# A minibinder on the sheet of a cupin domain

The binder covers a patch of β-sheet and neighbouring loops on its target, an (S)-ureidoglycine aminohydrolase cupin domain-containing protein. This surface mixes hydrophobic, polar and charged side chains. The binder is an 87-residue miniprotein of strands and helices.

Target sequence: MSDFITVLRDTCPVPVLDATKWKRIDGDPHTVNLNAYASADGSKLMGTWICTPGKWEVNYERWEFCHFLDGYCIITPEGEQPVHLRAGDVFVIEPGLRGTWEVVETVRKYFVFA

Starting binder sequence: MSEMEKRAIRIAKRIVRKQEKKLKEYGYRLKFNTMENVNGKVSVLVFVRDKEGKPVSVQYIEVDEKGKPKILRDSIEEFVKEVEEEN

In silico complex, binder last:
């Protein structure tokens, strides 16, 4: 195993249920984190995130890179138009986003927090 | 639910059958959620719920288009052991 390179397929993360601080505002959504990498100081994270259908009130404190693998969601920043996101989409969320995350079809994504 | 998703649930149920039987004796129930991946794979989430319906554990299983399962970590077996040690 490399001291410099972490390859997602070579990791064996334990699923962590409902690790989010986000507030459920509709339905009964649940999250699963498969966190594959954390830097020594915890400032950078990489893994897989899964969320079942429902709606969350969200507050982003960190920068996030997302690569959607499956599903469909609608992220609506406060005061802005909804953003529709589906399998194949690649996007960044800036810290400071407040709004809603509606999971319409169960999502699976790769993520990086930095 | 697609036929691929139905097949994946049947496979997942077989994989966790022994654990499900044990957990039911302690009052837990399993709930299965699926998603069909763009690459022809189906992901199955197996939620373990307590008697109040609160999920307390989750098993992730990938099933490829040929029906071959892949498990990253057997978290439901780990949960069974915890429950058995407490009782």

All structures and outcomes here are computed rather than measured, so real binding may differ. Each mutant is made from, and compared with, the reference, meaning the best design so far. Edits always refer to binder positions.

## Strand 3 and its surroundings

What happens with V56Y and V58Q in strand 3, plus R73V in strand 4? Predicted binding is much weaker. In the reference, binder Val56 grazes target Leu17, binder Val58 rests on target Leu17 and Val32, and binder Arg73 lies against target Cys12 and Val14. The mutant cannot be placed reliably. A polar glutamine may suit the hydrophobic patch poorly, but the edits are not separated.

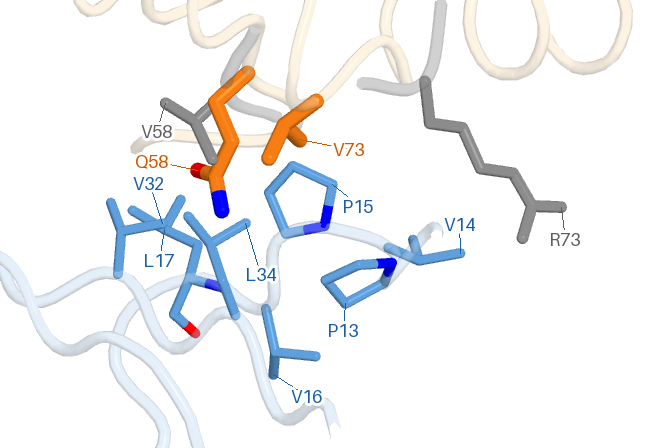
V58Q and R73V near target Val14, Leu17 and Val32, overlaid on the reference pose, with old side chains gray, new ones orange and target residues blue. In every panel, a dashed line is a polar contact in that particular model; the description keeps to bonds found in a majority of the models.

How does N37R in strand 1 fare with V58G and E62Y in strand 3? The predicted loss is large. Binder Asn37 originally meets target Asp70, and binder Glu62 just reaches target Arg108. No dependable complex emerges for the mutant. Glycine removes the side chain covering target Leu17 and Val32, one possible cause among several.

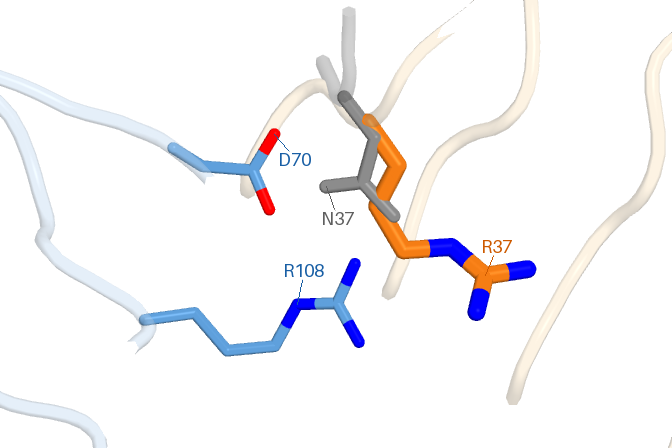
N37R beside target Asp70 and Arg108, overlaid on the reference pose.

What follows from N37L in strand 1, Y60E in strand 3 and S75M in helix 2? Predicted binding is stronger, and this mutant becomes the reference. Position 60 trades packing on target Leu34 and Ile50 for a salt bridge to target Arg108. Binder Leu37 and Met75 keep their predecessors' partners, target Asp70 and Pro15 respectively. Elsewhere, binder Thr34 gains a backbone hydrogen bond to target Thr106. Charge pairing and more nonpolar packing could both help, though no edit can be credited alone.

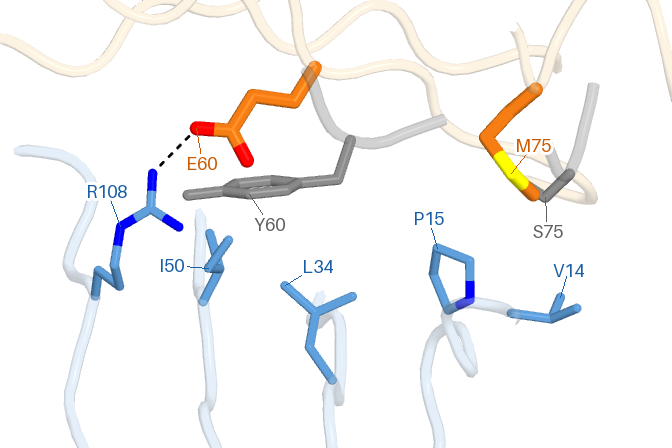
Y60E and S75M with target Pro15, Leu34, Ile50 and Arg108.

What do K31L, S43T and V58M, in strands 1, 2 and 3, do together? They bring a predicted gain and are all carried forward. Position 31 gives up a salt bridge to target Asp28, and position 43 loses a faint contact with target Arg108. Binder Met58 touches target Leu17, where valine also reaches Pro15 and Val32. The salt bridge from binder Glu60 disappears, while binder Pro55 settles on target Leu17 and binder Arg73 on target Leu34. These contacts do not readily explain the gain.

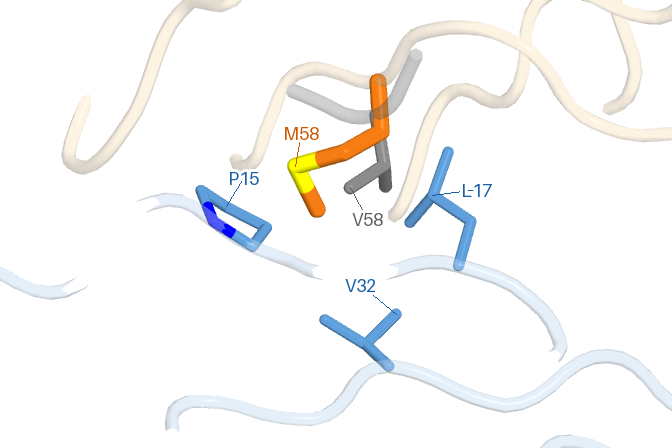
V58M beside target Pro15, Leu17 and Val32.

## Strands 1 and 2 and nearby loops

What does the charge reversal E36K do in strand 1? It strengthens predicted binding and joins the reference. The glutamate has no lasting partner, whereas lysine forms a salt bridge with target Glu105. Binder Met35 also shifts from target Asp70 to Ile50. Since this edit stands alone, the gain is its own, probably from placing a positive charge near an acidic side chain.

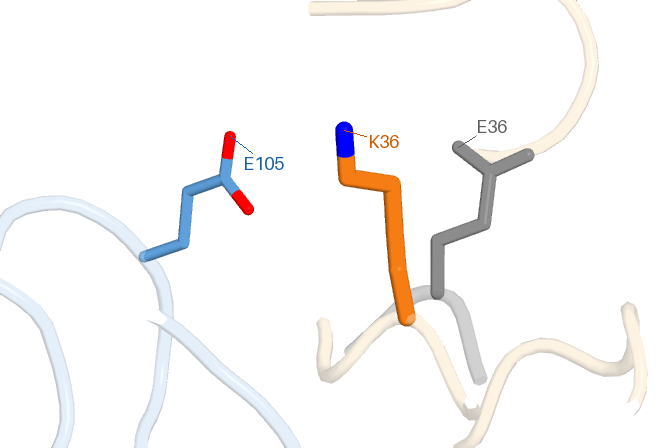
E36K beside target Glu105.

How does the binder respond to N33Y in strand 1 with the loop edits V38N and P55K? Predicted binding falls sharply. Binder Tyr33 keeps the contact with target Thr52 and, like binder Lys55, adds a hydrogen bond to target His30. Position 38 retains its backbone bond to target Asp70. However, binder Arg49 loses its hydrogen bond to target His30, and binder Lys36 loses its salt bridge. The new contacts may displace more useful ones.

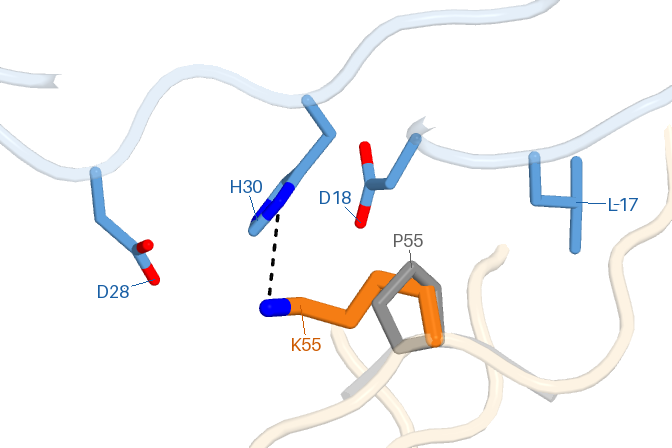
P55K with target Leu17, Asp18, Asp28 and His30.

What is the effect of F47E in strand 2? It causes a large predicted loss. Binder Phe47 lies across target His30, Val32 and Thr52, and with glutamate there the binder has no convincing placement. The likely reason is that a carboxylate cannot replace the ring's broad packing surface and is costly to shield from water.

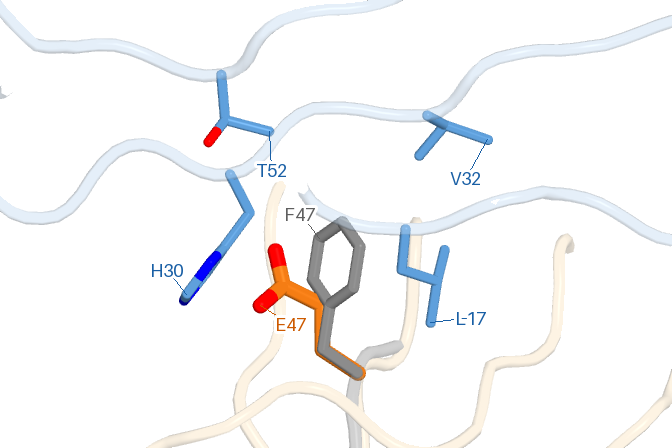
F47E near target His30, Val32 and Thr52, overlaid on the reference pose.

Does L37F in strand 1 change the prediction? Yes, modelled binding is far weaker. Leucine rests on target Asp70, and phenylalanine also reaches target Arg108. Yet binder Val38 loses its backbone bond to target Asp70, binder Lys36 loses its salt bridge, and binder Met35 leaves target Ile50. The bulkier ring seems to disturb the fit along this stretch.

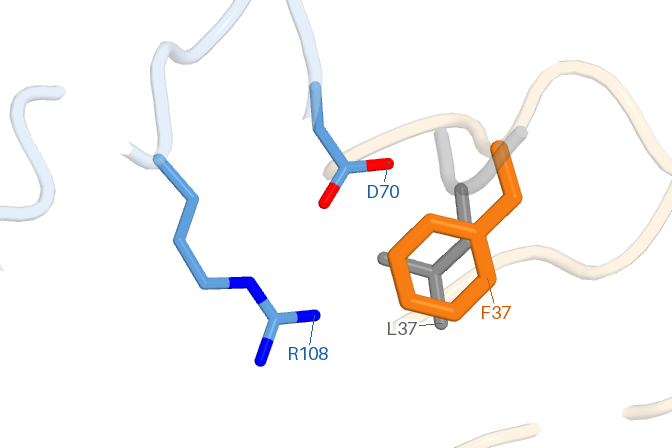
L37F beside target Asp70 and Arg108.

What about L45S in strand 2? A large predicted loss follows. Binder Leu45 only brushes target Ile50, Thr52 and Thr106, yet the serine mutant's position on the target is uncertain. Such light contacts hardly explain the result. Leucine may exclude water or support neighbouring binder side chains.

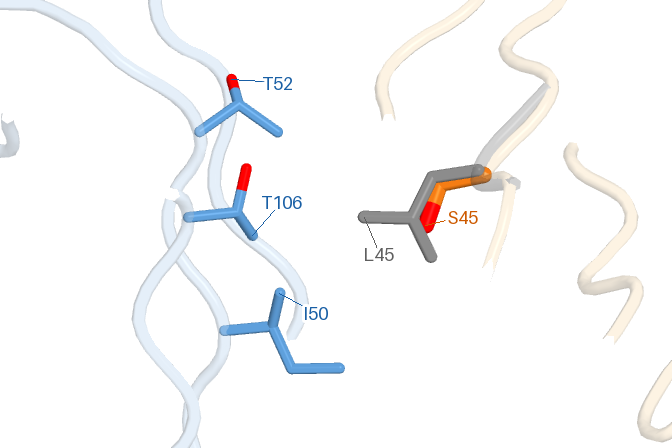
L45S near target Ile50, Thr52 and Thr106, overlaid on the reference pose.

## Across the sheet to strand 4 and helix 2

Where do N33W, R49Y and R73I, in strands 1, 2 and 4, lead? Predicted binding is much weaker. In the reference, binder Asn33 touches target Thr52, binder Arg73 touches target Leu34, and binder Arg49 pairs with target Asp28 while hydrogen bonding to target His30. The mutant's contacts cannot be trusted. Tyrosine cannot supply that salt bridge, which may be part of the cost.

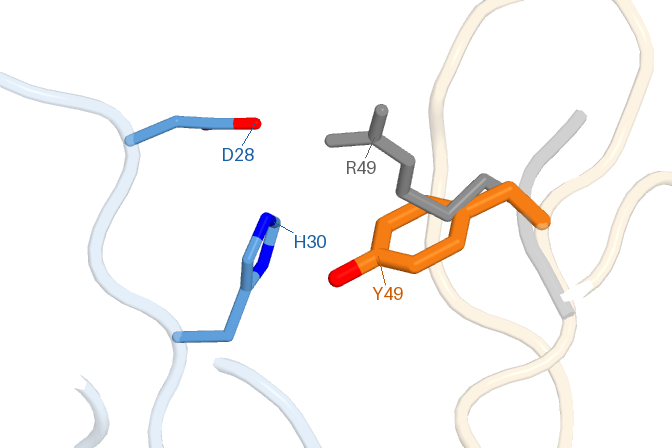
R49Y beside target Asp28 and His30.

How do L31H in strand 1, R73T in strand 4 and M75D in helix 2 compare with the reference? They give a predicted loss. Position 31 goes from marginal contact to nothing steady, and position 73 moves from target Leu34 to Pro15. Binder Pro55 slips off target Leu17 and Asp18. Binder Asp75 still meets target Pro15, although a charged group may suit that nonpolar ring less well than methionine does.

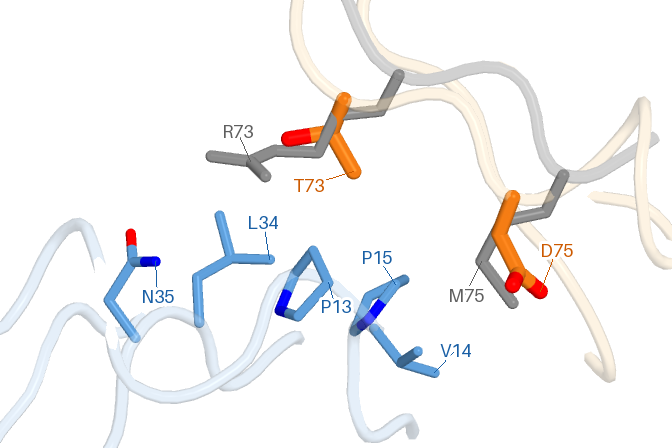
R73T and M75D with target Val14, Pro15 and Leu34.

What does K36Y do in strand 1? Predicted binding weakens. The salt bridge to target Glu105 gives way to a glancing contact with target Asp70, and binder Met35 moves from target Ile50 back to Asp70. Together with E36K, this suggests that positive charge is what helps here.

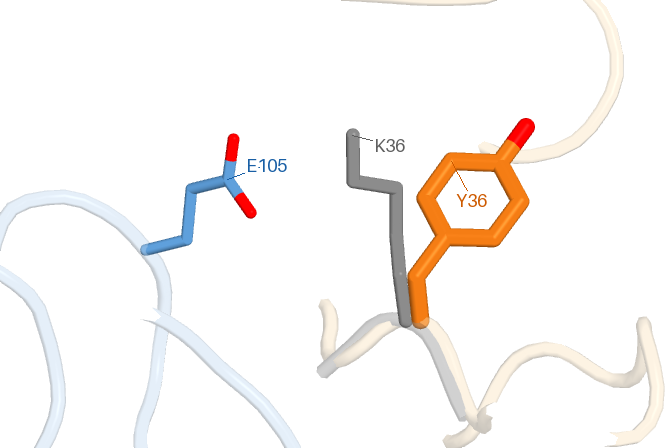
K36Y beside target Glu105.

What comes of M58A in strand 3? The result is a large predicted loss. In the current reference, binder Met58 spans target Leu17 and Val32, while alanine reaches only Leu17. This patch appears to need a sizeable hydrophobic side chain, consistent with the earlier mutants carrying glutamine, glycine and methionine.

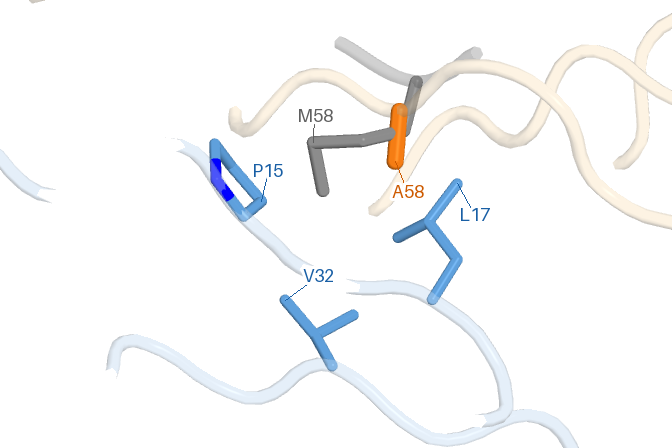
M58A with target Pro15, Leu17 and Val32.

## Strand 2 and the charged borders

How do F47I and R49M in strand 2 fare alongside R73I in strand 4? Expected binding drops steeply. The edits remove the ring lying on target His30, Val32 and Thr52, the charge paired with target Asp28, and the arginine against target Leu34. No reliable arrangement is found. Hydrophobic character alone seems insufficient across these positions, though their separate costs are unknown.

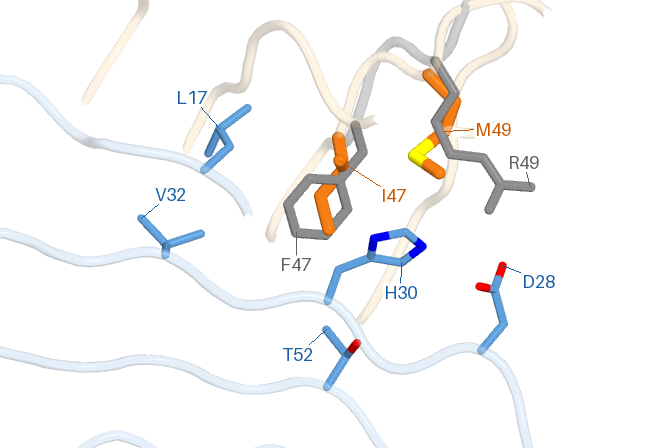
F47I and R49M with target Asp28, His30, Val32 and Thr52.

What happens with K36L, L45F and R73A in strands 1, 2 and 4? Predicted binding is far weaker. Binder Phe45 sits more fully on target Ile50 than leucine does, but binder Met35 loses that contact. Binder Leu36 cannot pair with target Glu105, and binder Ala73 no longer reaches target Leu34. Any benefit from the ring appears to be outweighed.

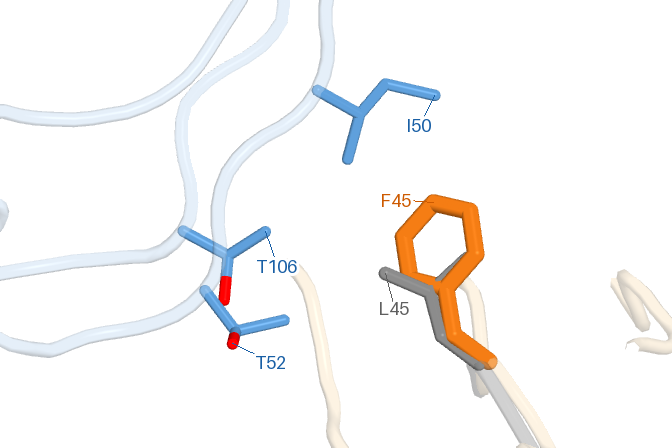
L45F beside target Ile50, Thr52 and Thr106.

What results from I15L in helix 1, R49K in strand 2 and R73Y in strand 4? The predicted loss is large. Position 15 makes no steady target contact in either form, and binder Lys49 preserves arginine's interactions with target Asp28 and His30. Position 73 switches from target Leu34 to Pro15, and binder Met35 from target Ile50 to Asp70. These modest shifts leave the size of the loss unexplained.

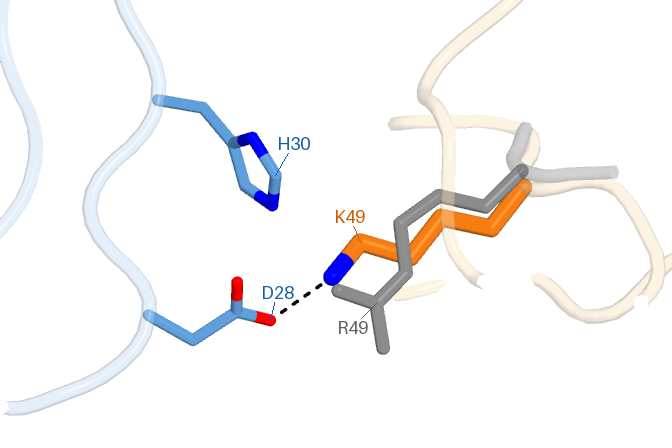
R49K beside target Asp28 and His30.

How do K36E, L37H and V38E affect strand 1 and the following loop? They weaken predicted binding greatly. Binder His37 adds a hydrogen bond to target Asp70, but position 38 loses its backbone bond to that residue, and position 36 its salt bridge to target Glu105. The new glutamates are plausibly repelled by this acidic border.

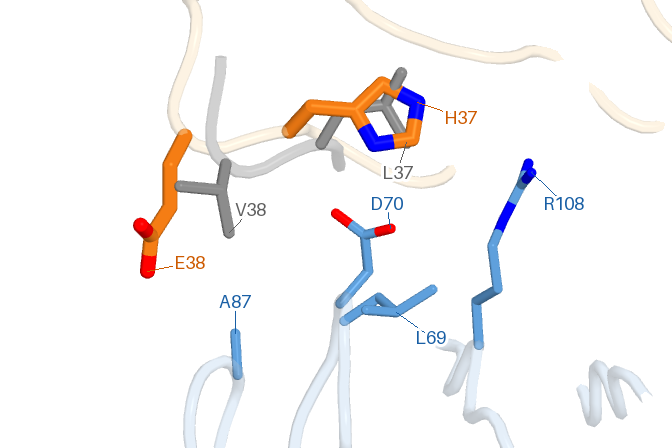
L37H and V38E with target Leu69, Asp70, Ala87 and Arg108.

## The interface as a whole

The best design is the reference established by E36K, which also carries K31L, N37L, S43T, V58M, Y60E and S75M. Its predicted binding is much stronger than that of the starting design, and its interface is modelled with confidence.

Final binder sequence: MSEMEKRAIRIAKRIVRKQEKKLKEYGYRLLFNTMKLVNGKVTVLVFVRDKEGKPVSMQEIEVDEKGKPKILRDMIEEFVKEVEEEN

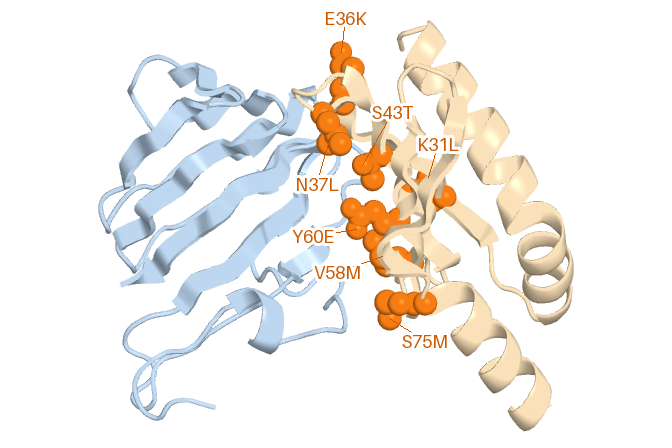
The whole complex, with the target pale blue, the binder pale orange and side chains that differ from the start as orange spheres.

The predictions favor hydrophobic packing bordered by complementary charges. The clearest evidence, from single edits, supports aromatic binder Phe47 over target His30, Val32 and Thr52, and a substantial nonpolar residue such as binder Met58 over target Leu17 and Val32. It also supports leucine at binder positions 37 and 45, and a positive binder Lys36 facing target Glu105.

With less certainty, because they change only alongside other edits, the predictions favor binder Arg49 at target Asp28 and His30, binder Arg73 at target Leu34, and binder Met75 at target Pro15. The best design also holds binder Met35 against target Ile50, with backbone hydrogen bonds from binder Thr34 and Val38 to target Thr106 and Asp70, respectively.

The predictions disfavor small or polar replacements at binder positions 45, 47 and 58, acidic residues facing target Asp70 and Glu105, and a bulky ring at binder position 37 that adds a contact at its neighbours' expense.